# Fitting a minibinder to the strands of a PqqD family protein

How can a small protein cover a greasy surface without stranding the polar groups scattered across it? That was the problem posed by this site on a PqqD family protein of the HPr-rel-A system, from Alphaproteobacteria. Its strands displayed aromatic and aliphatic side chains among hydroxyls, charges and backbone amides, which need new partners if they lose their water.

The target sequence: MSAGPNNDDWVWVANPDHYILHEIGDSTFAFSRVSGTTHMLNLVSRAMLDYLAEHPKTLTQIIAGFAAYLEVPPEECPSGVVRRLFGELDEVGLVERVEP

The starting binder, 63 residues long: SIIINLKYDDDREELVELLEALSKYFEQIDSGDSDLNEEEKKKIKENFKIMKKEIKEKLKKLQ

In silico complex, binder last:
């Protein structure tokens, strides 16, 4: 995790110009033009990528809004699950920090 | 390569379905998608080999 006063207040975005998606069944294959790597996303991971592609958000905003985005009850998206899902997208470079 | 999946990596049936999806993806890329240049197609095909190997190894561990 990068240094700073509060990582949850950093702004993140998914930039669709930086990746290519191919849907095969319920799986999405994402090729990153930045890293040159390919990743498989399930439906929930794809939804988070799309959520971040709509507009920039902080992790706090993602945790607060993701269940509503999926149209599921909030208990289906506990904060720990949302953090892990986001962290995996960050780890593979499909989301990026917006510099202040 | 990483499979972003909260559950599917531990399910044999889902891993088999992912292998099938991966094979269809390779066929789609190999048959010529106009959105990708040749260098990008080459990188995807190399990544395909790595991903296929990783999924097969996970399937062996579930035996």
């Amino acid at each position: 995790m990068s240094a700073g006063p509060n990582n949850d207040d950093w702004v993140w975005v998914a930039n669709p110009d930086h990746y290519i998606l191919h849907e095969i069944g319920d799986s999405t294959f994402a090729f990153s033009r930045v890293s040159g790597t390919t990743h498989m996303l399930n439906l929930v991971s794809r939804a988070m990528l799309d959520y971040l592609a709509e507009h920039p958000k902080t992790l706090t905003q993602i945790i607060a809004g993701f269940a509503a985005y999926l149209e599921v009850p909030p208990e289906e998206c506990p904060s720990g699950v949302v953090r892990r899902l986001f962290g995996e997208l960050d780890e593979v470079g499909l989301v990026e920090r917006v510099e202040p | 390569s990483i499979i972003i999946n909260l559950k599917y990596d531990d399910d044999r049936e889902e891993l088999v379905e992912l292998l099938e999806a991966l094979s269809k993806y390779f066929e789609q890329i190999d048959s010529g998608d106009s959105d990708l240049n040749e260098e990008e197609k080459k990188k995807i095909k190399e990544n395909f080999k790595i991903m296929k190997k990783e999924i097969k190894e996970k399937l062996k561990k579930l035996q």

The binder had an N-terminal loop and two helices joined by a connecting loop. A script chose mutations, and each step was compared with the working design, the best so far. Nothing was tested at the bench; all structures and binding effects are a model's predictions.

Mutations are always in the binder. Three-letter names such as Phe29 belong to the target unless marked as the binder's.

## 1. Positions 21, 24 and 40

We began with alanine 21 to valine and lysine 24 to valine in the first helix, and glutamate 40 to leucine in the second. The alanine had touched Ile24 and Phe29, the lysine Ile24, and the glutamate Phe31 and Arg33. The result was a predicted loss, so the starting design stayed. The variant could not be placed reliably. Leucine cannot keep the glutamate's salt bridge with Arg33, one possible cause.

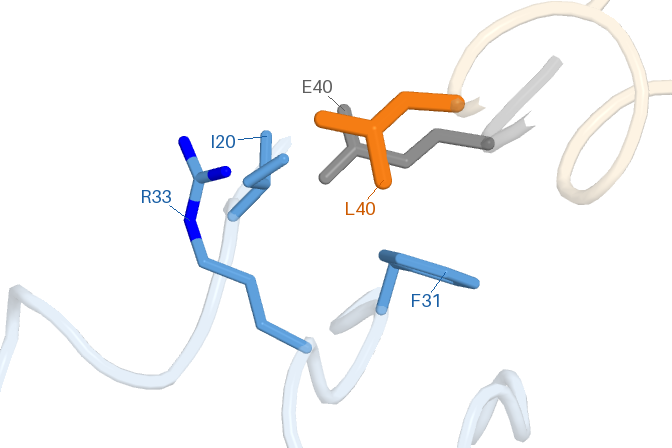
Glutamate 40 to leucine near Ile20, Phe31 and Arg33, with the old side chain gray, the new one orange and target residues blue. These views use one predicted model apiece and draw its polar contacts as dashes; the text counts only contacts that most of the models share.

## 2. Positions 3, 43 and 47

Next came isoleucine 3 to aspartate, lysine 43 to glutamate and asparagine 47 to lysine. The isoleucine had grazed Met40. In the second helix, the lysine had rested on Phe31, and the asparagine had hydrogen-bonded to Thr38 and the Gly36 backbone. This set was predicted to destabilize the complex severely and was dropped. No trustworthy pose emerged; a long lysine may have been unable to reproduce the short amide's bonds.

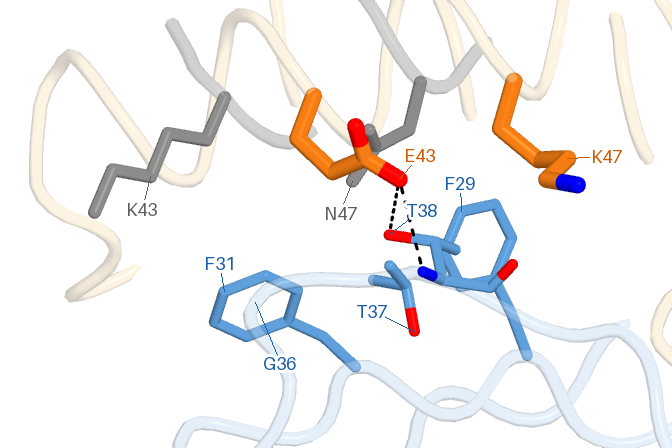
Asparagine 47 to lysine and lysine 43 to glutamate, with Phe29, Phe31 and Gly36 to Thr38.

## 3. Position 18

We changed leucine 18 to methionine, where the first helix met Met40. A predicted gain made this the working design. Methionine kept that contact, although the binder's Ala21 lost Ile24 and its Met51 lost Met40. The contacts did not explain the gain; perhaps an unbranched chain fitted more comfortably.

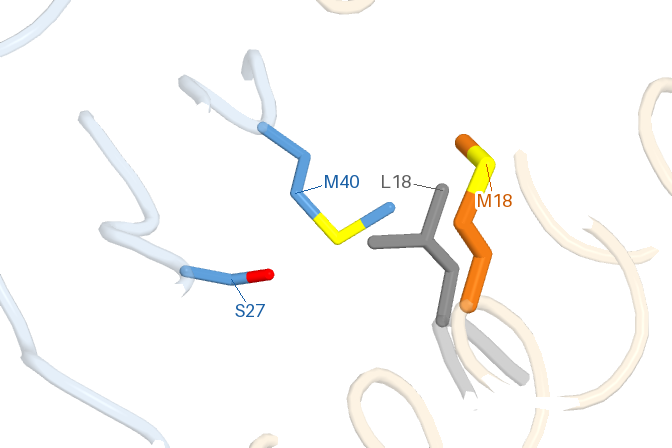
Leucine 18 to methionine beside Ser27 and Met40.

## 4. Position 21

The next mutation was alanine 21 to lysine, at a position now touching only Phe29. It was predicted to stabilize the complex, and we kept it. The lysine lay along Ile24, Ser27 and Phe29, formed a salt bridge with Asp26 and hydrogen-bonded to Ser27. Both parts of lysine seemed useful: its hydrocarbon stem covered nonpolar surface while its charged tip reached polar partners. That apparently outweighed the binder's Glu17 coming close to the like-charged Asp26.

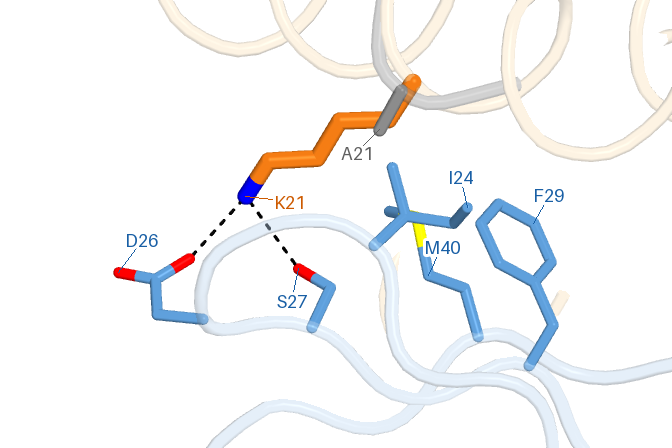
Alanine 21 to lysine among Ile24, Asp26, Ser27, Phe29 and Met40.

## 5. Positions 34, 36 and 44

This step combined serine 34 to leucine and leucine 36 to phenylalanine, in the connecting loop, with isoleucine 44 to serine in the second helix. Serine 34 had brushed His22, leucine 36 had touched Ile20 and Phe31, and isoleucine 44 had met Phe31. Together they gave a predicted gain and were carried forward.

The new leucine settled against His22, the phenylalanine kept both partners, and the new serine only skimmed Phe31 and Thr38. Larger loop residues may have covered this patch better, though no single mutation could be credited.

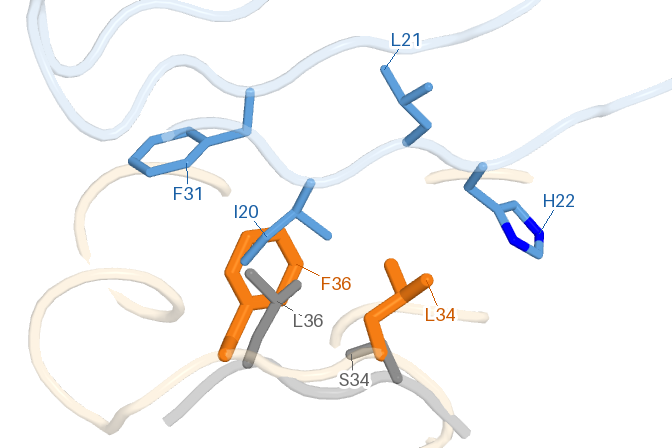
Leucine 36 to phenylalanine and serine 34 to leucine, with Ile20, Leu21, His22 and Phe31.

## 6. Position 25

We tried tyrosine 25 to threonine, where the first helix's ring had spanned His22, Phe29 and Thr38. The predicted loss was large, and tyrosine stayed. Threonine still touched His22 and Phe29 but fell short of Thr38, which the binder's Phe48 now reached. Since this mutation came alone, it tied the loss to position 25, probably through the tyrosine's reach across the strands.

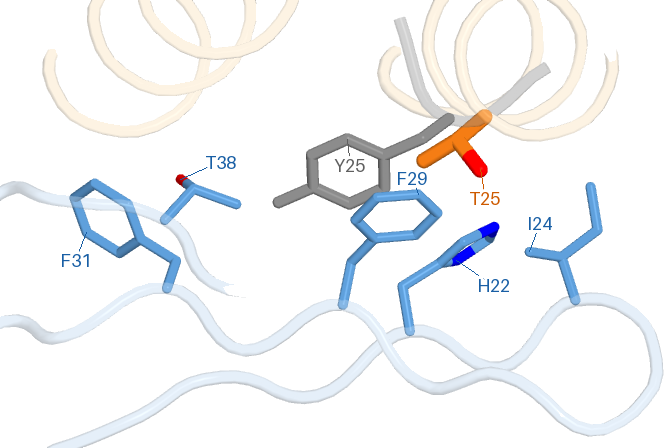
Tyrosine 25 to threonine, with His22, Ile24, Phe29, Phe31 and Thr38.

## 7. Positions 25, 40 and 51

Here we made tyrosine 25 to tryptophan, glutamate 40 to phenylalanine and methionine 51 to leucine. The tyrosine had the same partners as before, the glutamate had met Phe31 and Arg33, and the methionine, in the second helix, Thr38. We discarded the set after a large predicted loss. The binder's placement was uncertain, so crowding by tryptophan and removal of the salt bridge remained only suspects.

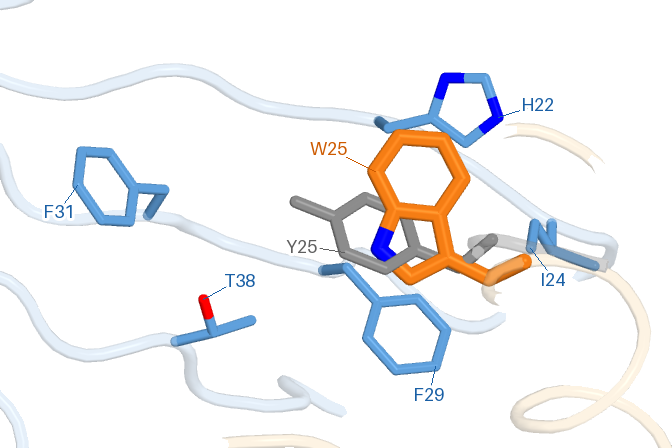
Tyrosine 25 to tryptophan, with His22, Ile24, Phe29, Phe31 and Thr38.

## 8. Positions 2, 34 and 43

The mutations were isoleucine 2 to asparagine, leucine 34 to isoleucine and lysine 43 to leucine. Position 2 had bonded to His39 through its backbone, position 34 had touched His22, and position 43 Phe31 and Gly36. Predicted to stabilize the complex, the trio entered the working design.

Asparagine 2 hydrogen-bonded to the Thr38 backbone, and the binder's backbone at positions 2 and 4 paired with that of Met40. Isoleucine 34 kept His22, and leucine 43 kept Phe31. A better-seated N-terminal loop may have helped, but so might the nonpolar leucine against a ring.

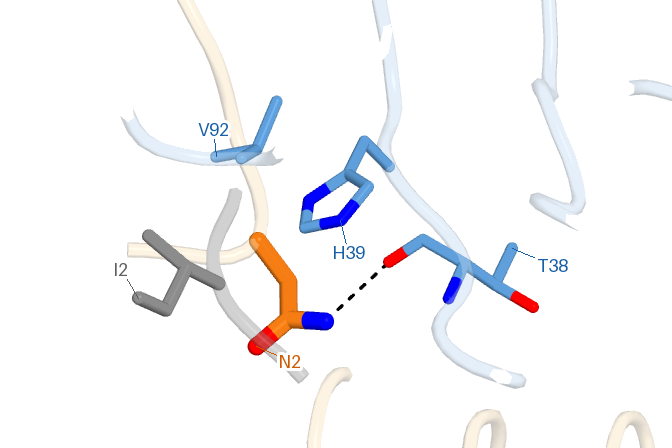
Isoleucine 2 to asparagine near Thr38, His39 and Val92.

## 9. Positions 25, 40 and 44

We then made tyrosine 25 to phenylalanine, glutamate 40 to tyrosine and serine 44 to isoleucine. The tyrosine had covered His22, Ile24, Phe29 and Thr38, the glutamate had met Phe31 and Arg33, and the serine had skimmed Phe31 and Thr38. A large predicted loss ruled the combination out.

The binder shifted, and its Asn2 lost its hydrogen bonds. Phenylalanine 25 missed Thr38, as threonine had. Tyrosine 40 touched Ile20 and Phe31 and hydrogen-bonded to Arg33, while isoleucine 44 met Phe31. The added packing apparently could not make up for what was lost.

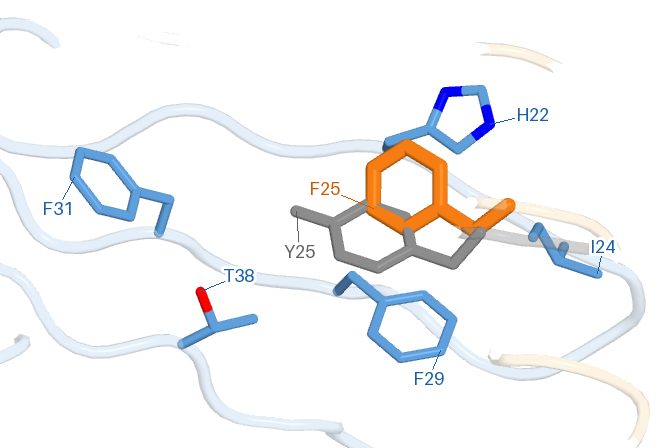
Tyrosine 25 to phenylalanine, with His22, Ile24, Phe29, Phe31 and Thr38.

## 10. Position 46

We changed glutamate 46 to lysine, at a second-helix position with no lasting target contact. Predicted binding was essentially unchanged, and we kept glutamate. Lysine found no partner either, which probably made the charge reversal harmless. The N-terminal backbone pairing with Met40 disappeared without evident cost.

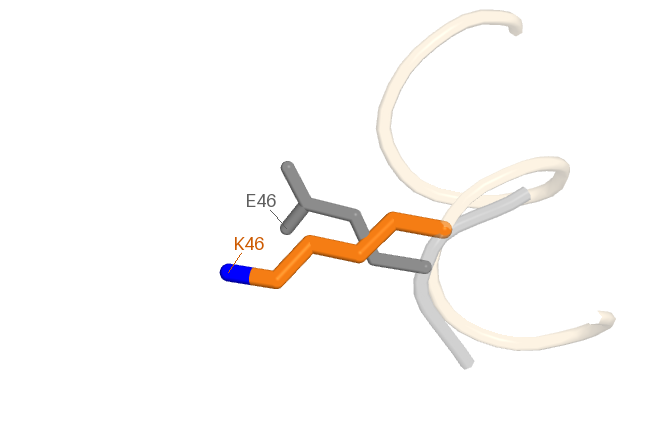
Glutamate 46 to lysine, with no target residue close enough to draw.

## 11. Positions 3, 40 and 47

This step joined isoleucine 3 to valine, glutamate 40 to asparagine and asparagine 47 to aspartate. The isoleucine had grazed Met40, the glutamate had met Phe31 and Arg33, and the asparagine had engaged Gly36, Thr37 and Thr38. The set was predicted to destabilize the complex strongly, and we left it behind. There was no dependable pose, but chemistry suggested two problems: asparagine cannot form a salt bridge, and aspartate cannot donate a hydrogen bond to a backbone carbonyl.

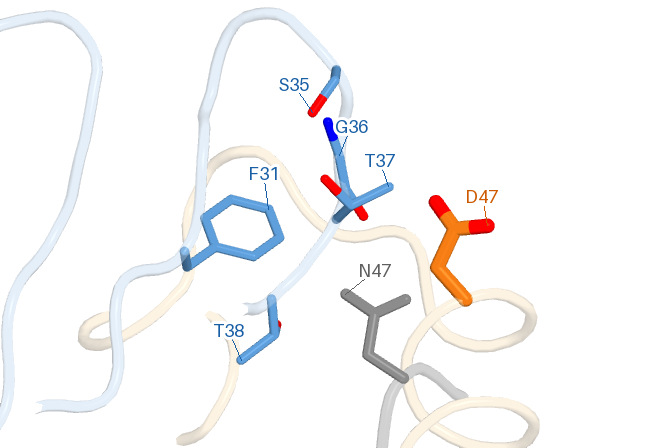
Asparagine 47 to aspartate, laid onto the earlier design's pose, with Phe31 and Ser35 to Thr38.

## 12. Positions 3, 5 and 44

We tried isoleucine 3 to valine, asparagine 5 to glutamine and serine 44 to lysine. Positions 3 and 44 had touched the target only lightly, but asparagine 5, in the N-terminal loop, had hydrogen-bonded to Asn42 and Glu88 and rested against Leu85. The working design stayed, as the predicted loss was large. None of the new residues held a lasting contact. Glutamine's extra length may have spoiled the loop's fit, though the other mutations could have contributed.

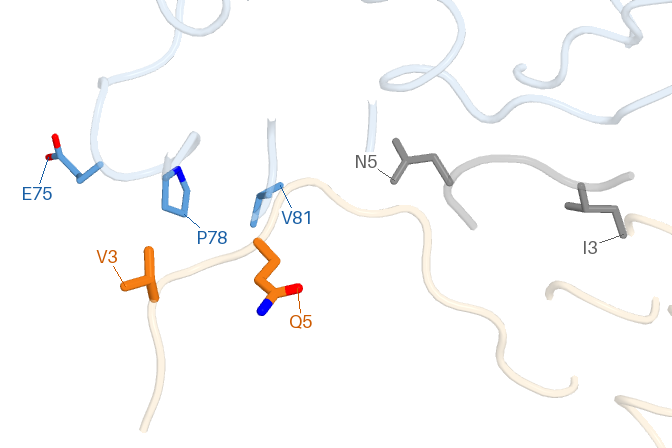
Asparagine 5 to glutamine and isoleucine 3 to valine, with the old binder laid onto the new pose near Glu75, Pro78 and Val81.

## 13. Positions 8, 40 and 44

Next were tyrosine 8 to leucine, glutamate 40 to asparagine and serine 44 to valine. The tyrosine had no regular partner, the glutamate had met Phe31 and Arg33, and the serine had skimmed Phe31 and Thr38. Again a large predicted loss followed, and nothing was kept. Leucine 8 remained unengaged, while asparagine 40 and valine 44 both touched Phe31. The Arg33 salt bridge was gone, a plausible cause, although the binder's Asn2 also lost its bonds.

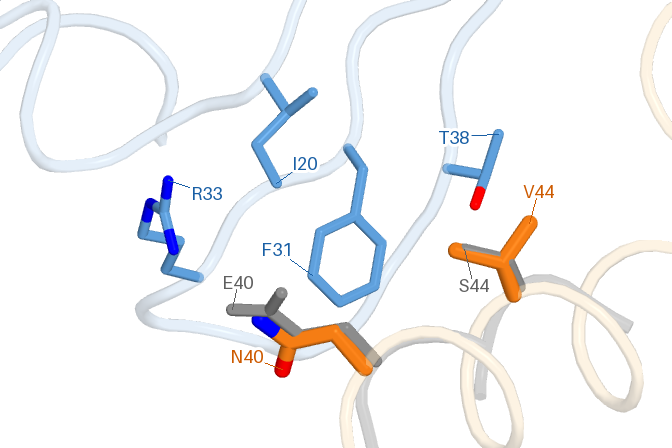
Glutamate 40 to asparagine and serine 44 to valine, with Ile20, Phe31, Arg33 and Thr38.

## 14. Position 48

We made phenylalanine 48 to tyrosine, at a second-helix position that did not consistently reach the target. The mutation was predicted to be neutral and was not adopted. Tyrosine stayed out of contact too, so its hydroxyl presumably had nothing to add.

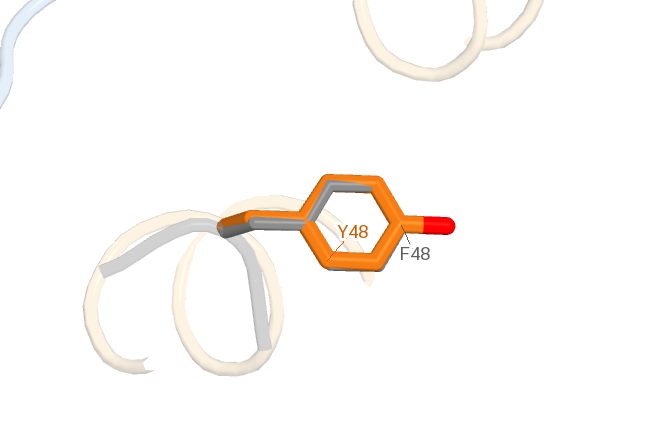
Phenylalanine 48 to tyrosine, with no target residue within drawing distance.

## 15. Positions 5, 40 and 47

Here asparagine 5 to glycine accompanied glutamate 40 to asparagine and asparagine 47 to aspartate. Position 5 had engaged Asn42, Leu85 and Glu88, position 40 Phe31 and Arg33, and position 47 Gly36 through Thr38. The combination was predicted to destabilize the complex greatly and was set aside. The model could not position this binder with confidence, perhaps because widely separated polar anchors had been altered at once.

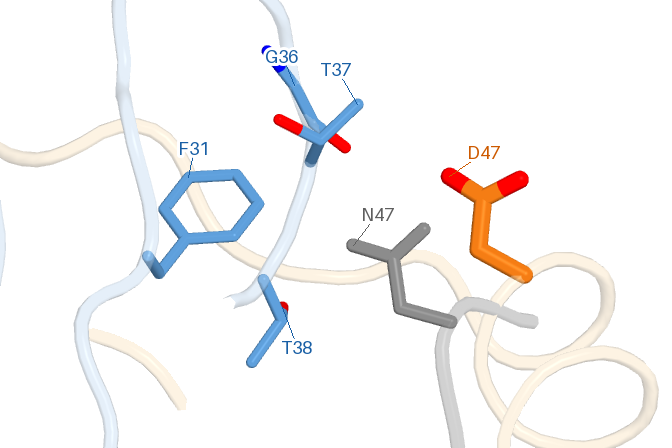
Asparagine 47 to aspartate, superimposed on the earlier design's pose, with Phe31 and Gly36 to Thr38.

## 16. Positions 7, 9 and 47

We combined lysine 7 to glutamate, aspartate 9 to isoleucine and asparagine 47 to aspartate. The lysine had brushed Asn42, aspartate 9 had no steady partner, and the asparagine had bonded to Gly36 and Thr38. This brought a predicted loss, and we moved on without it.

Glutamate 7 grazed Arg84, and isoleucine 9 made no lasting contact. Aspartate 47 stayed against Thr37 and Thr38 and bonded to the Thr38 backbone, but lost the Gly36 bond, as expected if that bond needed a donor.

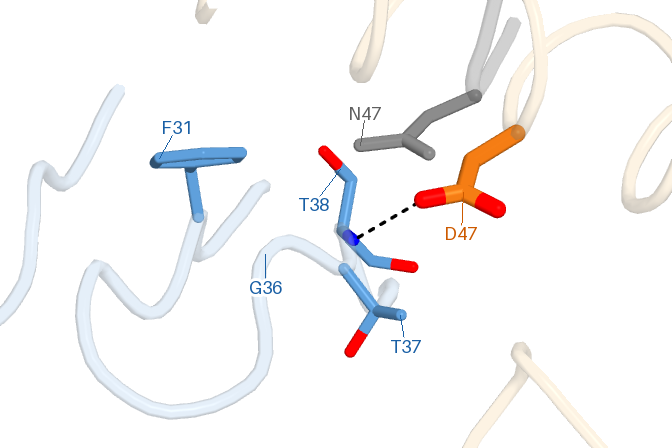
Asparagine 47 to aspartate beside Phe31, Gly36, Thr37 and Thr38.

## 17. Positions 2, 22 and 47

The mutations were asparagine 2 to arginine, leucine 22 to valine and asparagine 47 to histidine. Position 2 had bonded to the Thr38 and Met40 backbones, the first-helix leucine had touched Phe29, and position 47 had engaged Gly36 through Thr38. They were predicted to destabilize the complex and were not retained.

Arginine's backbone bonded to Thr38 and His39, and valine kept Phe29. Histidine preserved the bonds to Gly36 and Thr38 and also reached Phe31, yet the binder's Tyr25 and Met51 both lost Thr38. The ring may have displaced them, suggesting that size mattered here as well as hydrogen bonding.

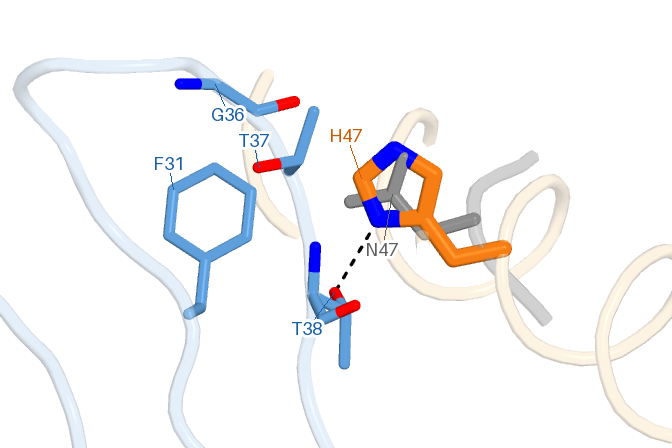
Asparagine 47 to histidine beside Phe31, Gly36, Thr37 and Thr38.

## 18. Position 2

We changed asparagine 2 to tyrosine, where the old residue had bonded to the Thr38 and Met40 backbones. There was no appreciable predicted change, so asparagine stayed. Tyrosine leaned on Val92 and bonded to His39 through its backbone, perhaps an even trade. Asparagine itself therefore seemed inessential to the gain in step 8.

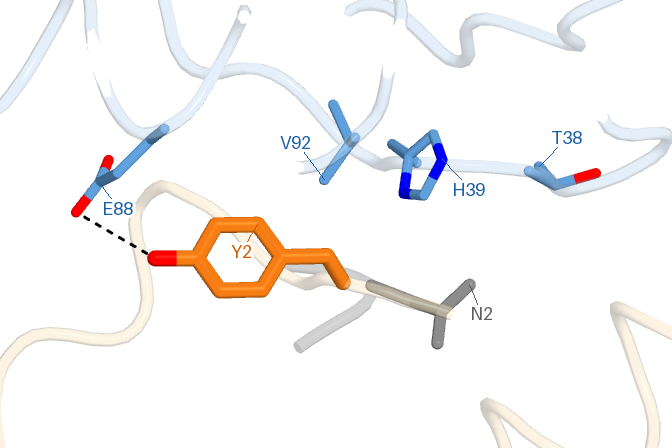
Asparagine 2 to tyrosine near Thr38, His39, Glu88 and Val92.

## 19. Position 4

We made isoleucine 4 to lysine, replacing a loop residue that had nestled among His39, Leu41, Glu88 and Val92 and paired with the Met40 backbone. Predicted binding held about level, and isoleucine remained. Lysine only brushed Glu91, while the binder's Leu6 picked up Met40. The contacts did not explain this tolerance well, though the loop may have had another way to settle.

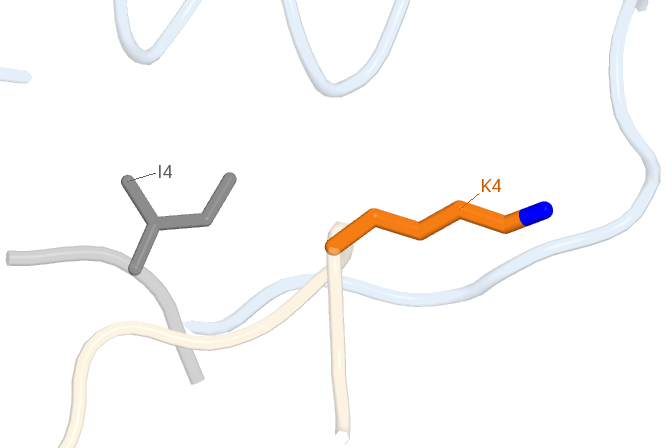
Isoleucine 4 to lysine, with the old binder laid onto the new pose and no target residue near enough to draw.

## What this target asked of a binder

The best design was the one from step 8, carrying the mutations of steps 3, 4, 5 and 8. It showed a large predicted gain over the start, with a confidently modelled interface.

Its sequence: SNIINLKYDDDREELVEMLEKLSKYFEQIDSGDIDFNEEEKKLSKENFKIMKKEIKEKLKKLQ

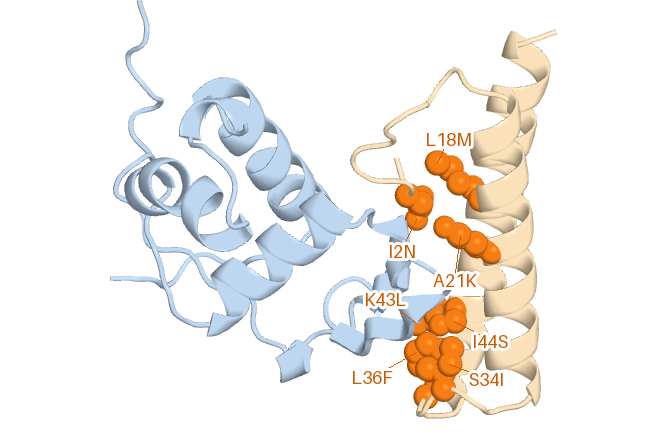
The final complex, target pale blue and binder pale orange, with side chains that differ from the start as orange spheres.

The predictions favored nonpolar cover of the strands, edged with well-matched polar groups. The clearest evidence came from single mutations in the binder's first helix: methionine at 18 against Met40, lysine at 21 reaching over Phe29 to Asp26 and Ser27, and tyrosine at 25 spanning His22 to Thr38. The favored design also placed hydrophobic residues at 22 and 51 against Phe29, at 34 against His22, and at 36 and 43 against Phe31, with a small serine at 44.

Among the binder's polar residues, the predictions favored glutamate at 40 facing Arg33, a compact asparagine at 47 bonding to Gly36 and Thr38, and asparagine at 5 beside Asn42. Every variant that replaced one of these brought a predicted loss, although always alongside other mutations. Binder positions 2, 4, 46 and 48 tolerated the single changes tried.

The predictions argued against shortening the side chain at 25 and, less directly, against giving up the salt bridge at 40 or putting a charge or extra bulk at 47.